Substitutions in a nanobody directed at the ParE protein

Target, plasmid stabilization system protein ParE from Sphingomonas: MADLRWANLALADLDAIVRHHQASDPALGVELVERIVAAGAFLAQLPEAGPLTIRGRRKWRVPKTPYLLFYRVAPDHIRVLRVLHGARDLAGRQ

Starting nanobody (VHH): QVQLVESGGGLVQPGRSLRLSCAASGYIFLIMTRAWYRQAPGKQRELVASISSDGSTNYADSVKGRFTISRDNGKNTVYLQMNSLKPEDTAVYYCNVIEIDYWGQGTQVTVSS

Backbone model:
Amino acid sequence: MADLRWANLALADLDAIVRHHQASDPALGVELVERIVAAGAFLAQLPEAGPLTIRGRRKWRVPKTPYLLFYRVAPDHIRVLRVLHGARDLAGRQ
Amino acid sequence: QVQLVESGGGLVQPGRSLRLSCAASGYIFLIMTRAWYRQAPGKQRELVASISSDGSTNYADSVKGRFTISRDNGKNTVYLQMNSLKPEDTAVYYCNVIEIDYWGQGTQVTVSS
Repeated sequence: MADLRWANLALADLDAIVRHHQASDPALGVELVERIVAAGAFLAQLPEAGPLTIRGRRKWRVPKTPYLLFYRVAPDHIRVLRVLHGARDLAGRQ
Repeated sequence: QVQLVESGGGLVQPGRSLRLSCAASGYIFLIMTRAWYRQAPGKQRELVASISSDGSTNYADSVKGRFTISRDNGKNTVYLQMNSLKPEDTAVYYCNVIEIDYWGQGTQVTVSS
């Protein structure tokens, strides 16, 4: 079982999700972040579940959300590099 | 853009008090569990206290009754009030966000006569 680590940009991505929903639907912001963190924990148990993309990164769609995790596998951990909205930039996420 | 900054450590005599602060920047810390850990030289890092987003607290047995964790969400800051300090409390104290395993840099507490 690998440890789960979050790059600073991935933490900023999570923070932006919370901030975006703060005025309109704060409970949705919390739910989205909880699902994203749970998806990261799942990937730490099964690091190669996400298909490979460019430059040794893997991607994973977070269930029941529009978000993708981009992460890298190391021998003893996974590192989530980014959390990006799938609809915003599908062509740029290779 | 997101960070945790500890302050309030120092050198104090046994029986005295200190209050540690962990200021956070970032909305994600308001919805997560904040904790204090400590590490004495040659020992493993241990949980001291935690406080969930709903205010529920948990304490290590060694500090129950002497230490109090609290949070001020308006300032995005978590406190550890340490009363009746003992030499055994000497350690580097770290704040942490449990759900993402995110750590501050630590603040030294030394309890010595």

The site comprised the target's helical residues N8, L11, L14, D15, V18, R19, Q22, V30, V33 and V37 and its strand residues L4 and W6. The starting nanobody met it through CDR1 (Y27, I28, I31), CDR3 (I100, Y102) and framework residue V2. Numbering is sequential along each chain, and every substitution is in the nanobody. All structures and binding effects here came from calculation rather than experiment. The starting sequence served as the first running best.

Design 1. N58K changed a CDR2 residue that had no lasting contact with the target. The substitution was predicted to be neutral and was not kept. K58 made no lasting contact either, so its charge probably had nothing to act on.

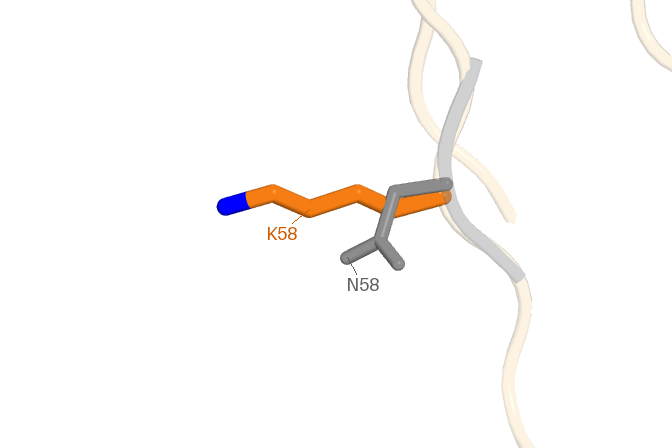
N58K, with no target residue near enough to draw; close-ups show old side chains in gray, new ones in orange and target residues in blue. Each close-up shows one of several predicted models, with close polar atoms joined by dashes; a bond that most other predictions lack is treated as absent in the text.

Design 2. Y27S in CDR1 was paired with E99Q in CDR3. Y27 had lain against target V18, R19 and Q22 and made a backbone hydrogen bond to D15, while E99 grazed target V37. The design came out about level in the prediction and was set aside. S27 retained the backbone bond and the V18 contact, and Q99 still grazed V37, suggesting that the aromatic ring was dispensable.

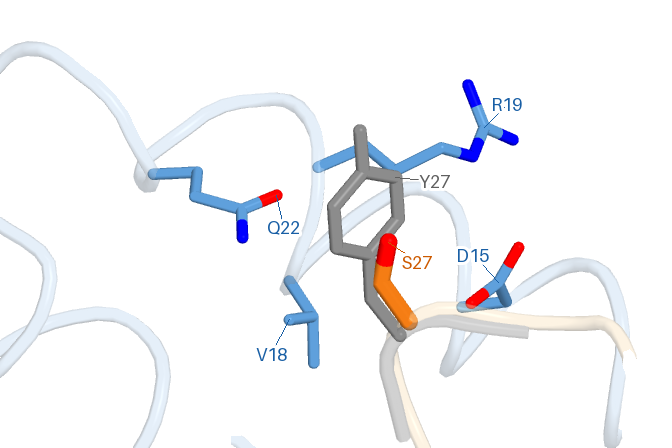
Y27S with target D15, V18, R19 and Q22.

Design 3. I28H and I31L both altered CDR1. I28 had rested on target L14, D15 and V18, its backbone hydrogen-bonded to D15, and I31 on target V30 and V33. The pair was predicted to bind far worse and was dropped. No reliable complex emerged. A polar imidazole may suit this largely hydrophobic patch poorly, but the two effects could not be separated.

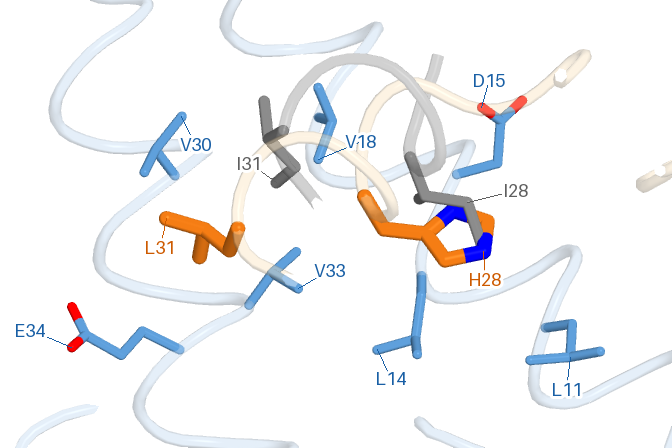
I28H and I31L with target L11, L14, D15, V18, V30, V33 and E34.

Design 4. G26K replaced a CDR1 glycine that only brushed target D15. It was predicted to impair binding severely and was discarded. The nanobody could not be placed with confidence. Although lysine could in principle pair with D15, its long side chain may not have fitted so near the helix.

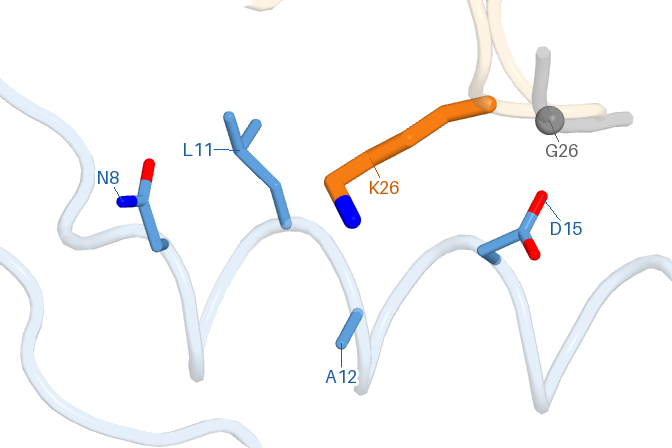
G26K with target N8, L11, A12 and D15.

Design 5. I31M was combined with Y102F in CDR3. I31 had contacted target V30 and V33, and Y102 target L11. This design came out behind in the prediction and was not kept. M31 held both valines and also reached target V18, while F102 stayed on L11. Methionine's flexibility or the missing hydroxyl may have mattered, but the contacts did not explain the decline.

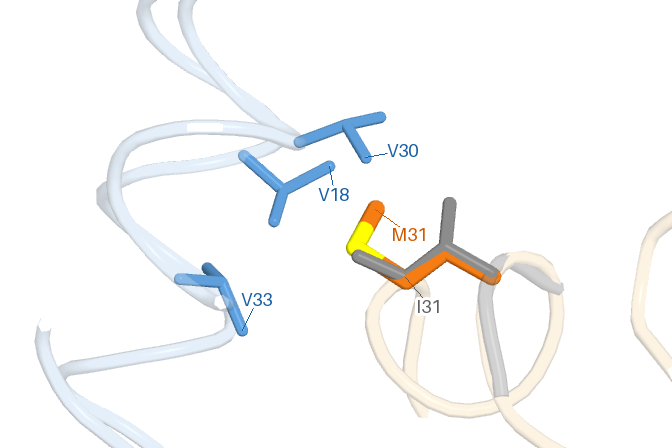
I31M with target V18, V30 and V33.

Design 6. I28D put a carboxylate in place of the isoleucine lying on target L14, D15 and V18. The prediction was for much worse binding, and the running best stood. No dependable binding geometry was found. Aspartate would probably be costly to bury against hydrophobic side chains and be repelled by target D15.

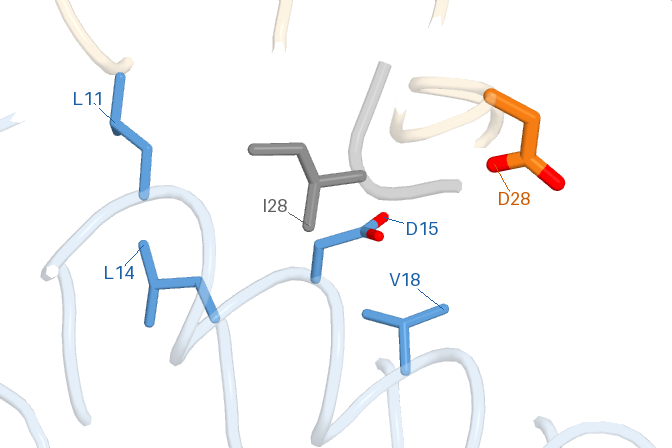
I28D, laid onto the earlier design's pose, with target L11, L14, D15 and V18.

Design 7. I31P replaced the isoleucine spanning target V30 and V33. The substitution was predicted to be deleterious and was dropped. P31 touched only V30, although nanobody I28 picked up target L11. Proline's compact ring probably covered the valines less well, and it may also have constrained the loop.

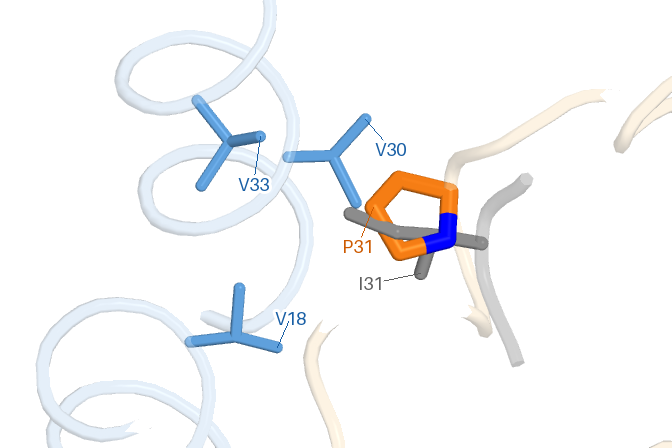
I31P with target V18, V30 and V33.

Design 8. Y27N came with I100V in CDR3. Y27 had contacted target D15, V18, R19 and Q22, and I100 target W6 and L11. The design was predicted to bind better and became the running best. N27 kept the backbone bond to D15 and the R19 contact, left V18, and hydrogen-bonded to Q22. V100 held both W6 and L11, while nanobody V2 lost target D15. An amide suited to the polar edge of the site, a better-fitting valine, or both could account for the gain.

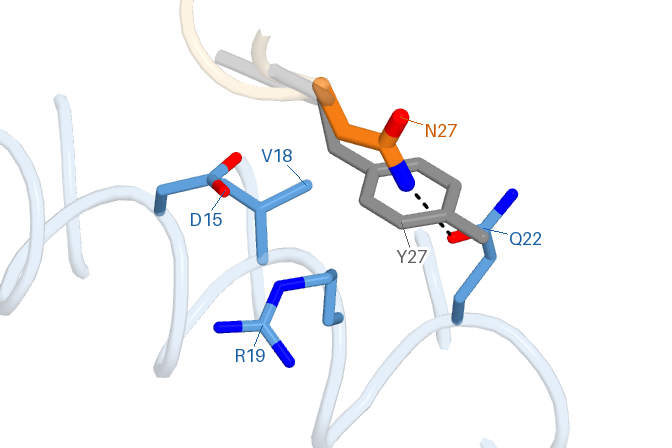
Y27N with target D15, V18, R19 and Q22.

Design 9. E99S shortened a CDR3 residue that now lightly touched target W6 and V37. It was predicted to impair binding and was not carried forward. S99 grazed only V37, too small a change in contacts to explain the result. Since glutamine had been tolerated in design 2, length may have mattered more than charge.

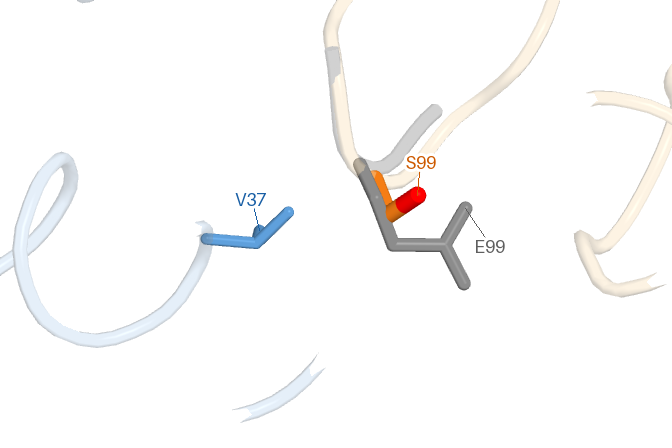
E99S with target V37.

Design 10. D101S and Y102K changed neighboring CDR3 residues. D101 had skimmed target L4, and Y102 had leaned on target L11. Together they were predicted to be neutral, leaving design 8 as the running best. S101 still skimmed L4, while K102 stayed on L11 and hydrogen-bonded to target N8. Lysine's aliphatic stem may have stood in for the ring.

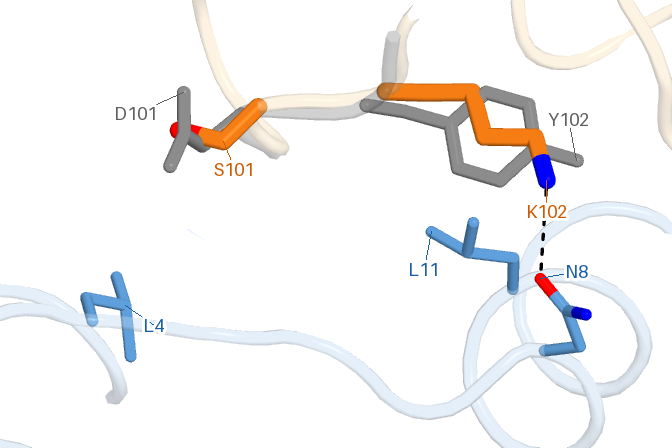
Y102K and D101S with target L4, N8 and L11.

Design 11. V100M lengthened the side chain seated on target W6 and L11. The design came out far behind in the prediction and was discarded. M100 kept both contacts and extended to target L14. The added reach evidently did not help, perhaps because this spot favored a compact, β-branched residue such as valine or isoleucine.

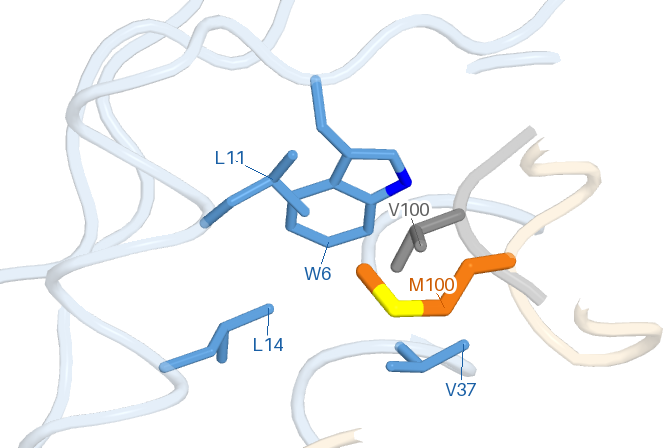
V100M with target W6, L11, L14 and V37.

Design 12. G26N was paired with V100Y. G26 had brushed target D15, and V100 had sat on target W6 and L11. Binding was predicted to be far worse, and the pair was dropped. The model gave no trustworthy complex. Crowding by tyrosine would fit the methionine result, but this design alone could not clear N26.

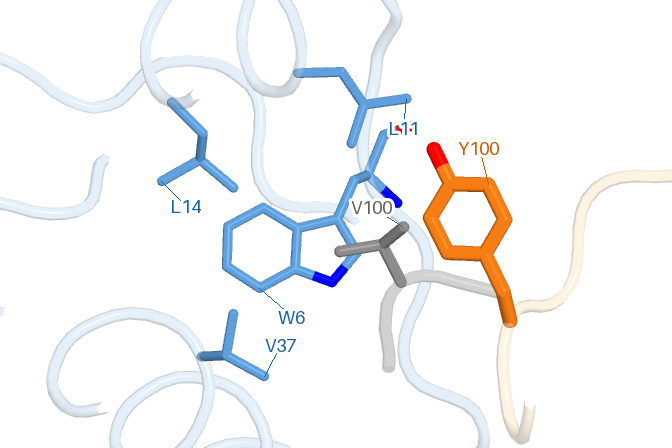
V100Y, laid onto the earlier design's pose, with target W6, L11, L14 and V37.

Design 13. G26N was next paired with D101S, changing the residues that grazed target D15 and L4, respectively. The pair was predicted to improve binding and became the running best. N26 lightly touched target L11, A12 and D15, and S101 remained near L4. The interface also shifted: nanobody Q1 (through its backbone) and Q3 hydrogen-bonded to target N8, and nanobody F29 took up target L11 as V2 left it. Nanobody N27 lost its R19 contact and its backbone bond to D15. Neither substitution could be credited alone, but the tolerance of N26 pointed to V100Y as the likely trouble in design 12.

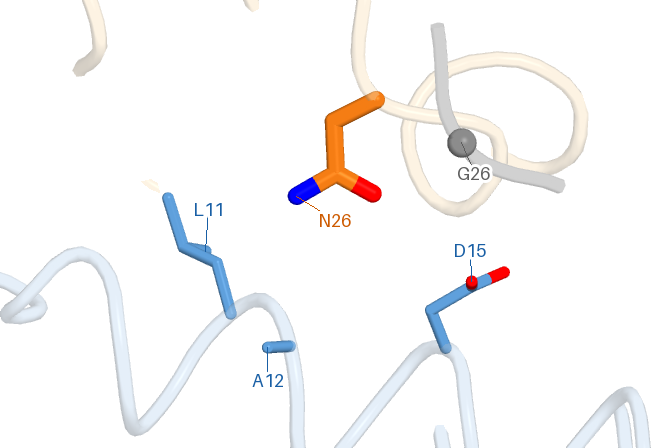
G26N with target L11, A12 and D15.

Design 14. I28T and F29L altered adjacent CDR1 residues. I28 now lay on target L14, D15 and V33, and F29 on target L11. The design was predicted to bind much worse and was set aside. Its placement on the target was uncertain. Both substitutions reduced nonpolar surface, and either or both may have undermined the loop's hold.

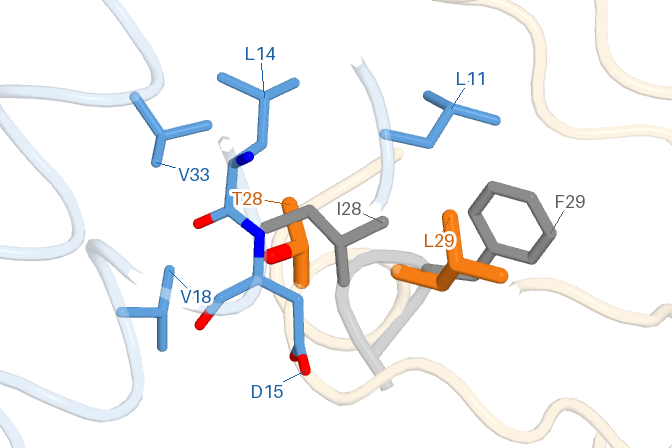
I28T and F29L with target L11, L14, D15, V18 and V33.

Design 15. N26E was combined with I28Y. N26 had grazed target L11, A12 and D15, and I28 had contacted target L14, D15 and V33. The combination was predicted to be strongly deleterious and was not kept. No convincing complex was obtained. Glutamate may have been repelled by D15, or tyrosine may have been too bulky for the patch.

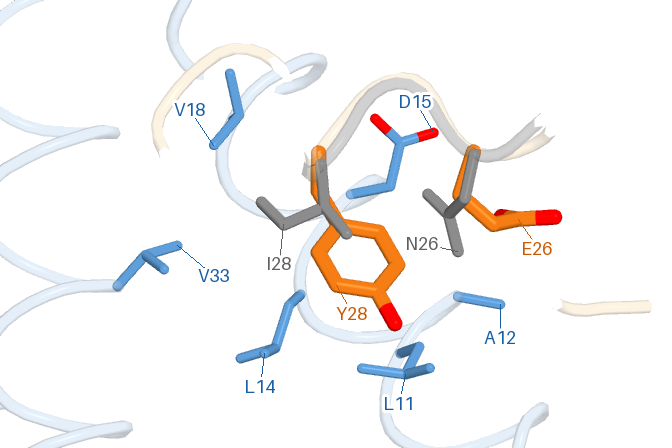
I28Y and N26E, laid onto the earlier design's pose, with target L11, A12, L14, D15, V18 and V33.

Design 16. I28L swapped the isoleucine on target L14, D15 and V33 for its isomer. It came out ahead in the prediction and became the running best. L28 kept those contacts, added target L11 and made a backbone hydrogen bond to D15. Nanobody N26 settled onto D15, and N27 regained its D15 bond and R19 contact. Nanobody Q1 and Q3 lost their bonds to N8, and F29 left L11. Branching one carbon farther out probably let leucine fill the patch while the backbone lay against D15.

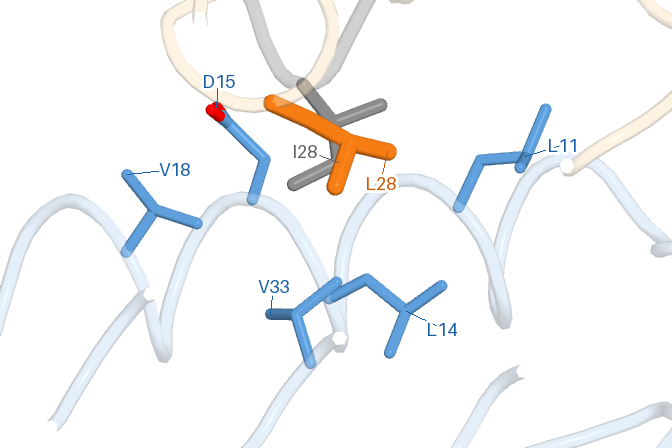
I28L with target L11, L14, D15, V18 and V33.

Design 16 was the best overall, carrying G26N, Y27N, I28L, I100V and D101S. It was predicted to bind far better than the starting nanobody, with a confidently modelled interface.

Final nanobody: QVQLVESGGGLVQPGRSLRLSCAASNNLFLIMTRAWYRQAPGKQRELVASISSDGSTNYADSVKGRFTISRDNGKNTVYLQMNSLKPEDTAVYYCNVIEVSYWGQGTQVTVSS

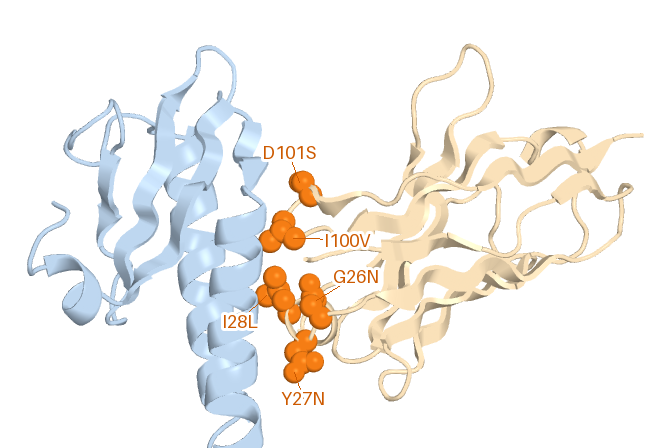
The whole final complex, with the target in pale blue, the nanobody in pale orange and side chains that differ from the start as orange spheres.

For this target, the predictions favored an interface carried by nanobody positions 26–28, 31, 100 and 102. Position 28 did best with leucine, covering target L11, L14 and V33, while the backbone at 27 and 28 hydrogen-bonded to target D15. Asparagine suited 26 beside D15 and 27 beside target R19 and Q22, though each arrived with a second substitution. Isoleucine at 31 covered target V30 and V33, and a compact β-branched residue at 100 fitted target W6 and L11. Position 102 needed only to stay on L11, apparently with either tyrosine or lysine.

The predictions disfavored lysine at 26, aspartate at 28, proline at 31, serine at 99 and methionine at 100. On the weaker evidence of paired substitutions, they also argued against other polar or aromatic residues at 28 and tyrosine at 100. Fit to the hydrophobic patches appeared to matter more than extra reach across them.